An antibody Fv against a streptococcal nucleotidyltransferase domain protein

The starting design was an antibody Fv that sat with both chains across helices, strands and loops of a nucleotidyltransferase domain protein from Streptococcus. All structures and outcomes here were computed rather than measured, and real binding may differ.

Target: MVYTIDQIKEKIVPIAKQYDLSKIYLFGSYARGEADEKSDVDIALELEDDSIYFDVYGRLLTIFDGNIDILLVSDLLSPKTNIGKLVKKNFLNDREVIYEKSIS

Starting Fv, numbered sequentially along each chain: VH: EVQLVQSGAEVKKPGSSVKVSCKASGGTFSNNAFSWVRQAPGQGLEWMGGIVVSYGVANYAQKFQGRVTITADESTSTAYMELSSLRSEDTAVYYCARAKLISMVLIPESWGQGTLVTVSS VL: NFMLTQPHSVSESPGKTVTISCTRSSGSIIGHYLYWYQQRPGSAPTTVIYRYSQRPSGVPDRFSGSIDSSSNSASLTISGLKTEDEADYYCQSSDETKGVNVFGGGTKLTVL

The two are predicted to dock like this:
Amino acid sequence: MVYTIDQIKEKIVPIAKQYDLSKIYLFGSYARGEADEKSDVDIALELEDDSIYFDVYGRLLTIFDGNIDILLVSDLLSPKTNIGKLVKKNFLNDREVIYEKSIS
Amino acid sequence: EVQLVQSGAEVKKPGSSVKVSCKASGGTFSNNAFSWVRQAPGQGLEWMGGIVVSYGVANYAQKFQGRVTITADESTSTAYMELSSLRSEDTAVYYCARAKLISMVLIPESWGQGTLVTVSS
Amino acid sequence: NFMLTQPHSVSESPGKTVTISCTRSSGSIIGHYLYWYQQRPGSAPTTVIYRYSQRPSGVPDRFSGSIDSSSNSASLTISGLKTEDEADYYCQSSDETKGVNVFGGGTKLTVL
Repeated sequence: MVYTIDQIKEKIVPIAKQYDLSKIYLFGSYARGEADEKSDVDIALELEDDSIYFDVYGRLLTIFDGNIDILLVSDLLSPKTNIGKLVKKNFLNDREVIYEKSIS
Repeated sequence: EVQLVQSGAEVKKPGSSVKVSCKASGGTFSNNAFSWVRQAPGQGLEWMGGIVVSYGVANYAQKFQGRVTITADESTSTAYMELSSLRSEDTAVYYCARAKLISMVLIPESWGQGTLVTVSS
Repeated sequence: NFMLTQPHSVSESPGKTVTISCTRSSGSIIGHYLYWYQQRPGSAPTTVIYRYSQRPSGVPDRFSGSIDSSSNSASLTISGLKTEDEADYYCQSSDETKGVNVFGGGTKLTVL
């Protein structure tokens, strides 16, 4: 199944509000408009409190039937390996904000 | 679909090196990533490392850091794994696998036939 | 690093159901995708479960994967057991920040 970006947002926003998430990025093939049936949805979570990460991970995994790849922005921005540095570069080039908490 | 054919079995002496090749066909080699996994006789699978071909960037398991080098040659559509300072416990079947980059790791998806490396005096 | 612990062997009769466990020693099993591979004697491994519970095309629906966060474990369940299911089974997961993959020790399934 190939999601539209609006379908991805519809699935993510209720979870983002439930857990009071700060920001969620889309990146990879979906952000580039190159996704096919074999593509995962690549998202990065910006969390103020990492303790909720595994709960959010499990909820998103269920909603996308496992066709999702979830990373912390903090891990993406502090890679420890050369492949990690590659992933960081691609994230910074491709990313689009698909959810951001309002500050008012 | 990428098909993987590995080089033939080798017999090596302790202290020497081995370089196993993994030739890919039926797909675009430069868009591929590969993992290398070994299996000692009667033992389990052990991940050694992998490479993202288009960038030439590799990661290695800590156990093999300093002894293993994983490379790729786009002109021949071939990935390589070289293991140095061989010991008898390095006797194993060495597999290459086409891998998918997921969450900064290279997950094996489809495997070559394996290459037996025997280290004996 | 972490370890994945599997039973060394399991056995069951044709037509029955078997479950193979895979327990992660450190870090949560949720948050680190887990995969199952089947290896028949003399053959390369093949994927039977990816991302905890998904089946690749061609894998029968009698193969299923699940997780249990309270025991920090994953399970491969094979129902309607057939003699061709006799193989070694490995789980695999990762430490994404270190960029490494770890296999479980493997489980020999015997179909009696």

Heavy Val52, Tyr55, Val57, Leu101, Met104 and Leu106 covered the target helix bearing Ile83, Leu86 and Val87. Light Ser28, Ile30, Tyr33 and Tyr52 lay along target Phe54, Tyr57 and Leu61, while heavy Lys100 and light Arg51 both formed salt bridges with target Asp40. Each mutant was made from the best design so far, called the template, and compared with it.

Heavy Leu106Trp with light Tyr52Val was predicted to be severely damaging. The leucine had rested against target Ile83 and the tyrosine against target Leu61. The mutant could not be placed reliably, so crowding by the tryptophan and a gap at the valine remained conjecture.

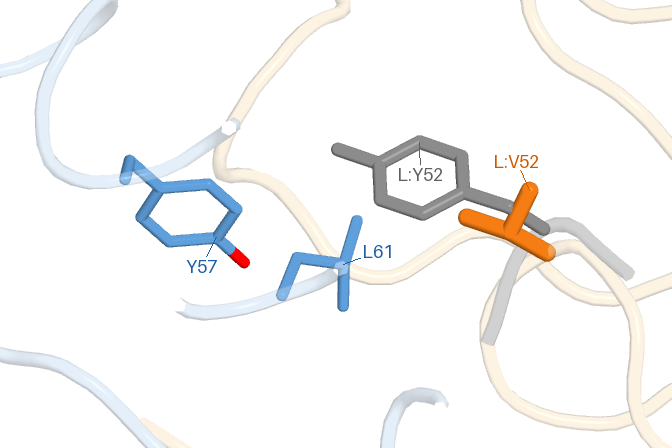
Light Tyr52Val is overlaid on the earlier pose near target Tyr57 and Leu61, with the old side chain gray, the new one orange and target residues blue. Dashes in these pictures mark polar contacts in a single prediction; only those that persist from model to model count as bonds in the text.

Heavy Ile102Leu and Leu106Lys were predicted to be damaging together. Leu102 packed against target Asp40, but Lys106 left target Ile83, the pose shifted, and heavy Lys100 lost its salt bridge. New hydrogen bonds elsewhere apparently did not compensate. A charged side chain was probably a poor neighbour for the hydrophobic Ile83.

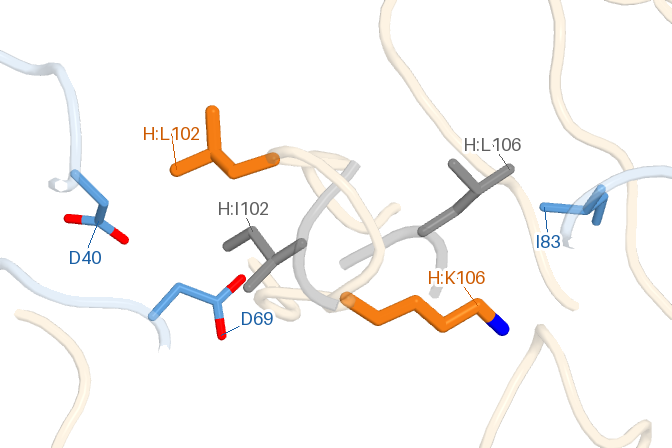
Heavy Ile102Leu and Leu106Lys are shown with target Asp40, Asp69 and Ile83.

Heavy Ile102Val with light Gln54Lys was predicted to be advantageous, and both entered the template. Lys54 kept the glutamine's hydrogen bond to the backbone of target Asp65 and added a salt bridge to its carboxylate. Val102 stayed marginal to the interface, while heavy Met104 gained contact with target Leu76. The charge pair was a plausible cause, though neither mutation was tested alone.

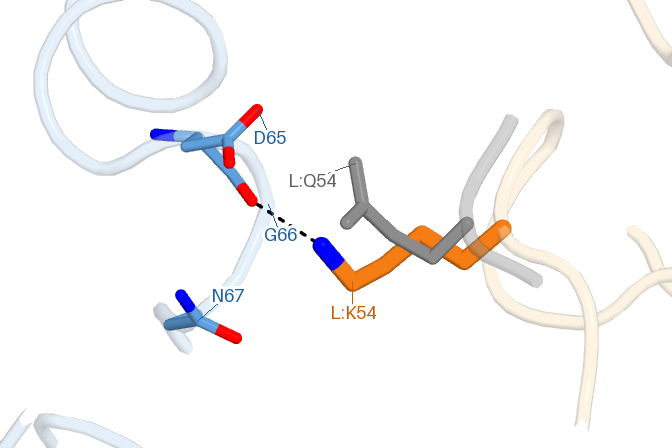
Light Gln54Lys is shown beside target Asp65, Gly66 and Asn67.

For heavy Asn59Phe with light Thr97Trp, the predicted effect was strongly damaging. Phe59 still touched target Ile83 but could not reproduce the asparagine's hydrogen bonds to that residue's backbone and to target Thr81. Heavy Leu106 also came away from Ile83. These losses may have outweighed the reach of Trp97, which kept contact with target Asp75 and added Lys80.

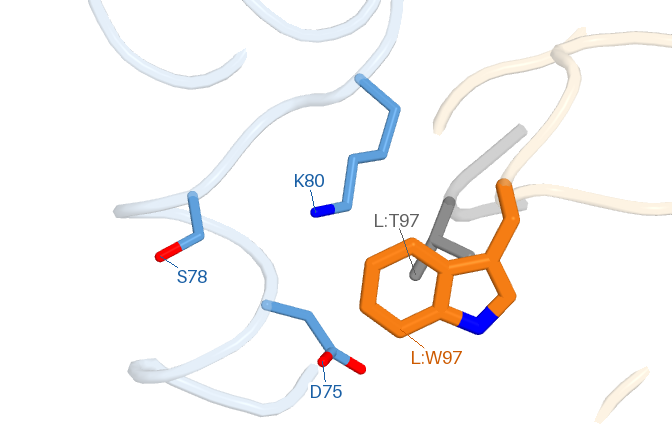
Light Thr97Trp appears with target Asp75, Ser78 and Lys80.

Light Ile30Leu and Thr97Arg were predicted to be advantageous and were carried forward. Leu30 retained target Phe54 and Tyr57 and extended to Gly58, a glycine whose lack of a side chain allows close approach. Arg97 added a salt bridge to target Asp75, which threonine had only packed against. Either change could have helped.

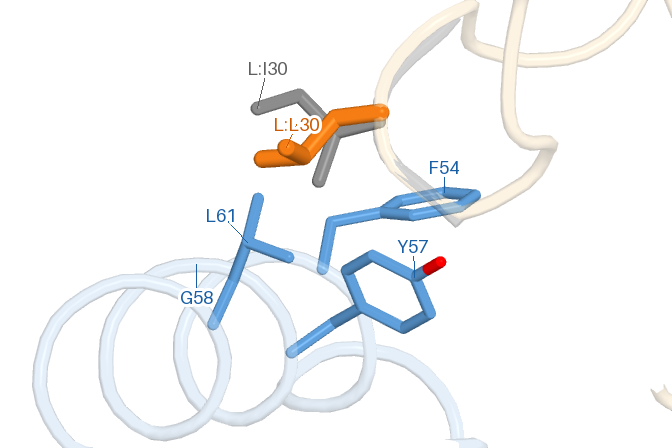
Light Ile30Leu is shown among target Phe54, Tyr57, Gly58 and Leu61.

Heavy Lys100Arg with light Lys98Tyr was predicted to be tolerated, with no clear change, so the template stood. Arg100 preserved the salt bridge to target Asp40 and hydrogen-bonded to the backbone of target Lys38, while Tyr98 leaned on target Lys80. Heavy Asn59 lost its bond to the target Ile83 backbone, perhaps offsetting the gains.

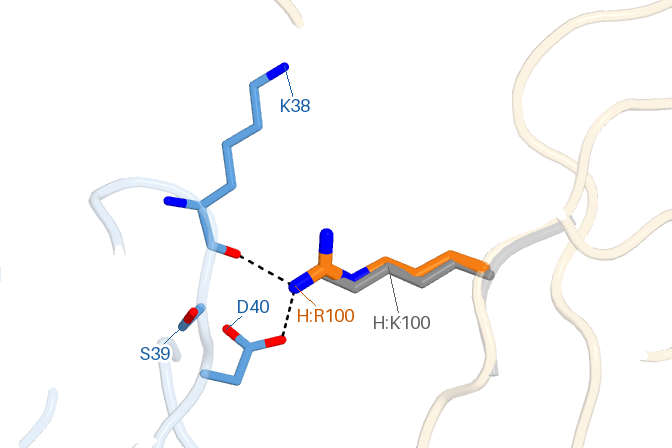
Heavy Lys100Arg appears beside target Lys38, Ser39 and Asp40.

Combining light Ser28Asn with Lys98Asp was predicted to be advantageous, giving a new template. Asn28 lay against target Phe54 as serine had, and Asp98 only grazed target Lys80 and Thr81. The contacts did not explain the gain, although replacing a positive charge with a negative one near Lys80 may have helped.

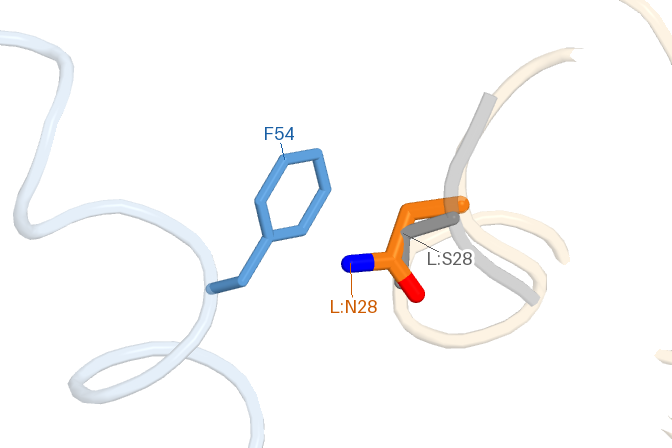
Light Ser28Asn is shown with target Phe54.

Light Leu30Ile and Arg97Leu were predicted to be tolerated, essentially neutral, and were not kept. Ile30 held target Tyr57 but gave up Phe54 and Gly58, and Leu97 touched target Asp75 without a salt bridge. Why these losses cost so little was unclear, but neither the extra packing nor that charge pair seemed indispensable.

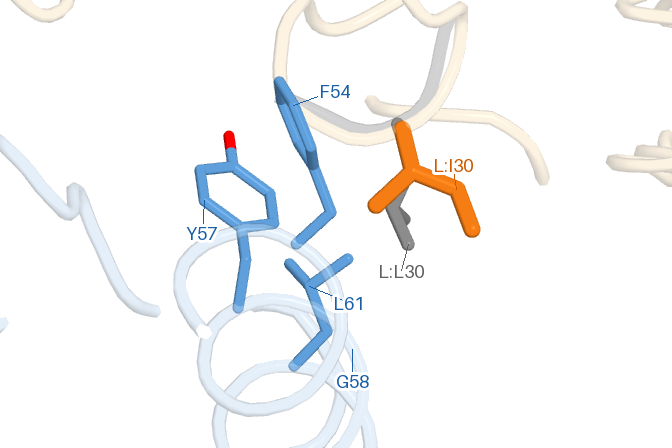
Light Leu30Ile appears among target Phe54, Tyr57, Gly58 and Leu61.

The mutant carrying light Lys54Met and Glu96Pro was predicted to be severely damaging. Methionine, similar to lysine in length but uncharged, lost both the salt bridge and the hydrogen bond to target Asp65. Light position 96 had no stable target contact before or after, though proline could have constrained its loop unfavorably.

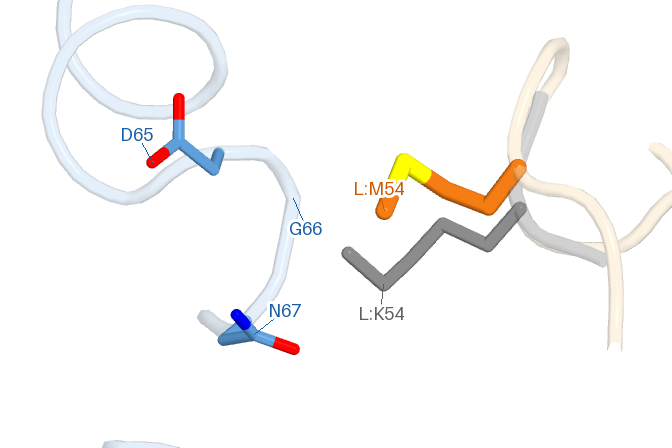
Light Lys54Met is shown near target Asp65, Gly66 and Asn67.

Heavy Ala58Arg with light Arg51Phe was predicted to be highly damaging. Arg58 found no lasting partner, and Phe51 exchanged salt bridges to target Asp40 and Asp69 for packing against Tyr57, Asp69 and Leu71. The Fv shifted, and heavy Asn59 and light Asn28 lost their packing. Arg51 may have anchored the pose by bridging the two acids.

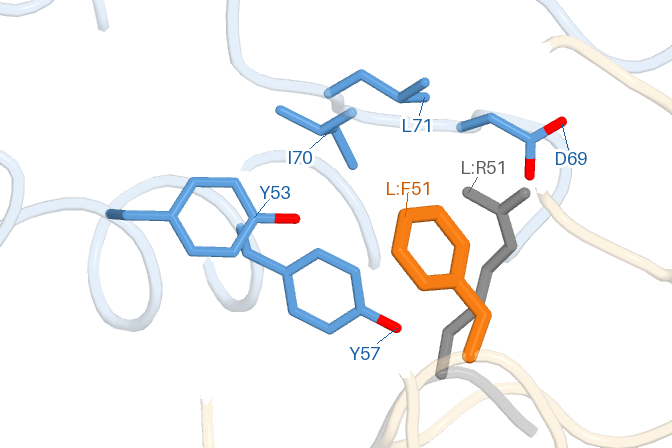
Light Arg51Phe is shown with target Tyr57, Asp69 and Leu71, with the old binder overlaid on the new pose.

Together, light Asn28Asp and Leu30Asp were predicted to be strongly damaging. Asp28 remained against target Phe54, but Asp30 scarcely reached the Phe54 and Tyr57 rings that leucine had covered. Carboxylates are costly to remove from water, and this aromatic surface probably offered little in return.

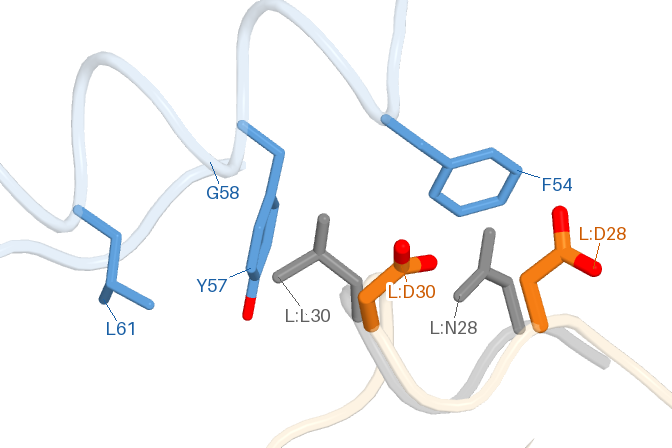
Light Asn28Asp and Leu30Asp appear with target Phe54, Tyr57, Gly58 and Leu61.

Light Lys54Phe with Gly99Gln was predicted to be severely damaging. Phe54 lay against target Asp65 and Gly66 without the lysine's polar bonds, Gln99 met target Thr81, and light Arg51 lost its packing on target Asp40. As with methionine, a nonpolar residue seemed ill suited to Asp65, although losing a flexible glycine could also have mattered.

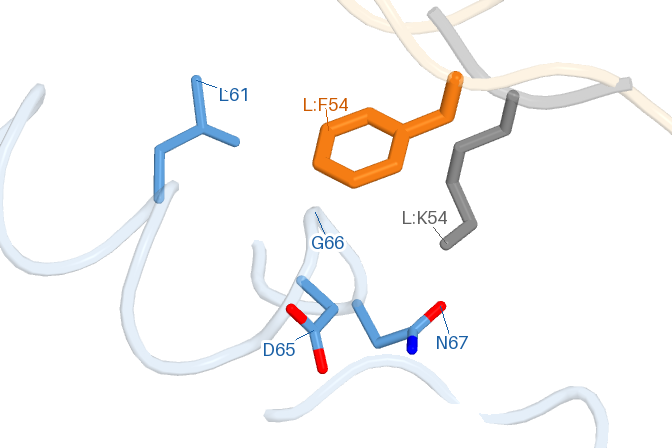
Light Lys54Phe is shown with target Leu61, Asp65, Gly66 and Asn67.

With heavy Lys100Arg and Leu106Ala, the predicted effect was very damaging. Alanine fell short of target Ile83, and this time Arg100 made no salt bridge to target Asp40. Since the arginine had been tolerated in an earlier pairing, suspicion fell mainly on the loss of the leucine.

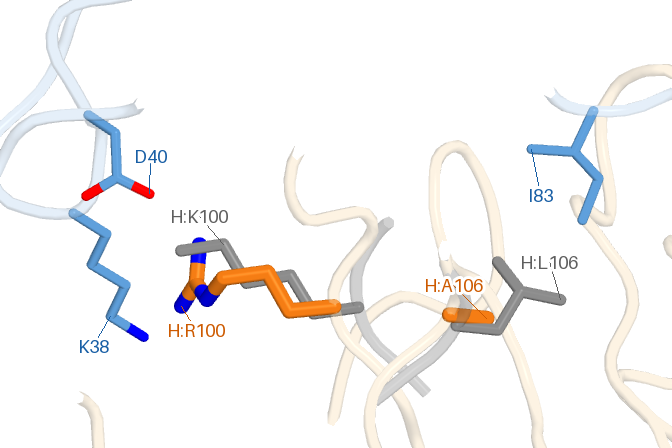
Heavy Lys100Arg and Leu106Ala appear with target Lys38, Asp40 and Ile83.

Heavy Ala58Ile and Leu101Ile were predicted to be damaging. The backbone of Ile58 gained a hydrogen bond to target Asn82, and Ile101, like the template's leucine, only brushed the target helix. However, heavy Asn59 lost packing on target Thr81, and heavy Met104 on target Leu76, suggesting that the beta-branched replacements disturbed their neighbours.

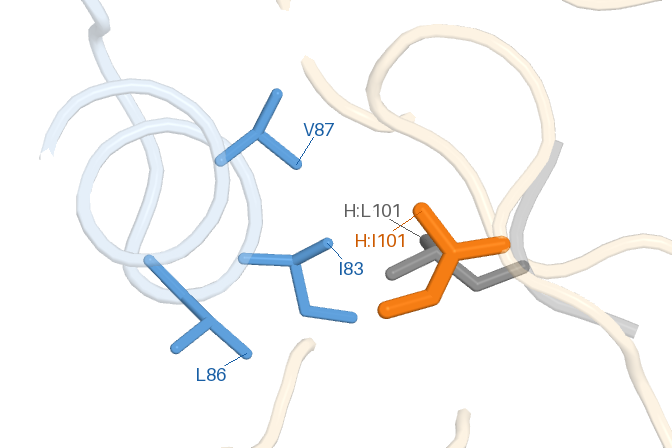
Heavy Leu101Ile is shown beside target Ile83, Leu86 and Val87.

Pairing light Leu30Ile with Tyr33Val was predicted to be damaging. Ile30 again kept only target Tyr57. Tyr33 had covered target Leu61 and hydrogen-bonded to the target backbone at Gly66 and Ile68, none of which the short, nonpolar valine did. That was the likelier cause, as Ile30 had been tolerated before.

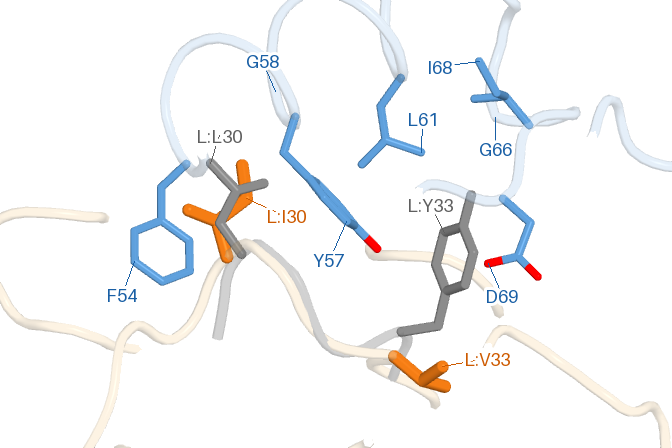
Light Leu30Ile and Tyr33Val appear with target Phe54, Tyr57, Leu61, Gly66 and Ile68.

Light His32Asn with Glu96Tyr was predicted to be advantageous, and both joined the template. Asn32, like histidine, hardly met target Tyr57. Whereas glutamate had made no stable contact, Tyr96 packed against target Leu71 and Asp75 and hydrogen-bonded to the latter. A neutral ring with a hydroxyl plausibly suited this partly hydrophobic, partly acidic patch, though Asn32 may have contributed.

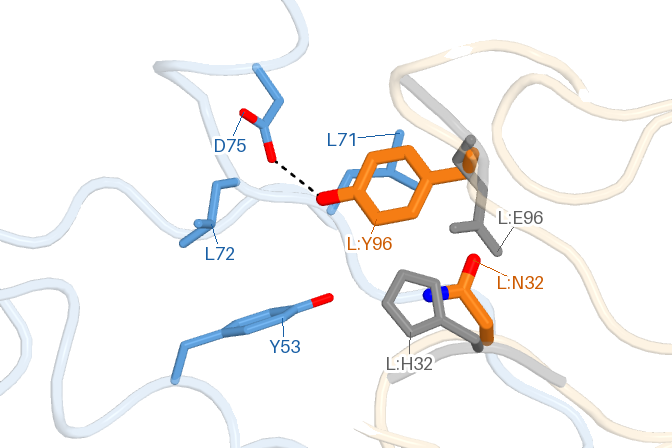
Light Glu96Tyr and His32Asn are shown with target Tyr53, Leu71, Leu72 and Asp75.

Heavy Leu106Thr with light Gly31His was predicted to be strongly damaging. Thr106 retained only a glancing contact with target Ile83. His31 packed against target Tyr53 and Phe54, but light Leu30 lost target Phe54 and Tyr57, and light Arg51 lost its salt bridge to target Asp69. The added bulk may have displaced existing contacts.

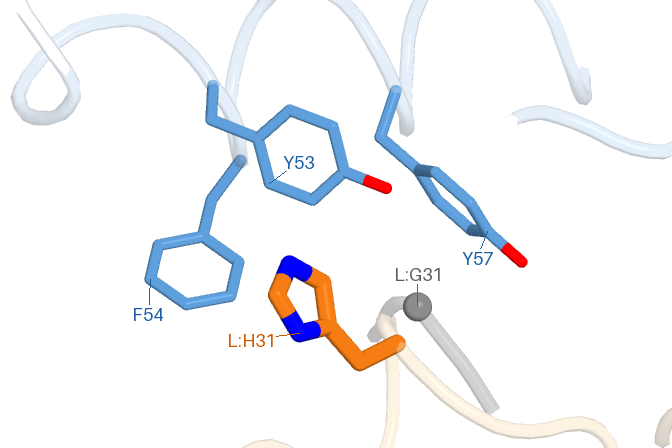
Light Gly31His appears beside target Tyr53, Phe54 and Tyr57.

The best design carried heavy Ile102Val and light Ser28Asn, Ile30Leu, His32Asn, Gln54Lys, Glu96Tyr, Thr97Arg and Lys98Asp. Together these were predicted to be highly advantageous over the start, with a confidently modelled interface in which light Asp98 now formed a salt bridge to target Lys80.

Final Fv: VH: EVQLVQSGAEVKKPGSSVKVSCKASGGTFSNNAFSWVRQAPGQGLEWMGGIVVSYGVANYAQKFQGRVTITADESTSTAYMELSSLRSEDTAVYYCARAKLVSMVLIPESWGQGTLVTVSS VL: NFMLTQPHSVSESPGKTVTISCTRSSGNILGNYLYWYQQRPGSAPTTVIYRYSKRPSGVPDRFSGSIDSSSNSASLTISGLKTEDEADYYCQSSDYRDGVNVFGGGTKLTVL

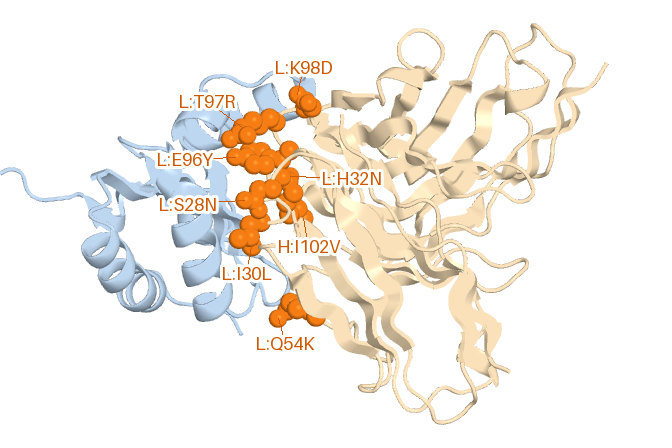
The final complex is shown with the target pale blue, the binder pale orange and side chains that differ from the start as orange spheres.

Overall, the predictions favored hydrophobic cover on the target helices, bordered by complementary charges. Heavy Val52, Tyr55, Val57, Met104 and Leu106 covered the surface around target Ile83, with heavy Asn59 supplying hydrogen bonds. Every mutant replacing heavy Leu106 fared worse, although each carried a second mutation. The light chain did best with an aliphatic residue at 30 and tyrosines that both packed and hydrogen-bonded at 33 and 96.

The favored charges were positive at heavy 100 and light 51 and 54, facing target Asp40, Asp69 and Asp65, and negative at light 98, near target Lys80; light Arg97 appeared more negotiable. The predictions argued against acids facing target Phe54 and Tyr57, nonpolar replacements at heavy 59 or light 33, 51 and 54, and bulk that won new contacts at the expense of established ones.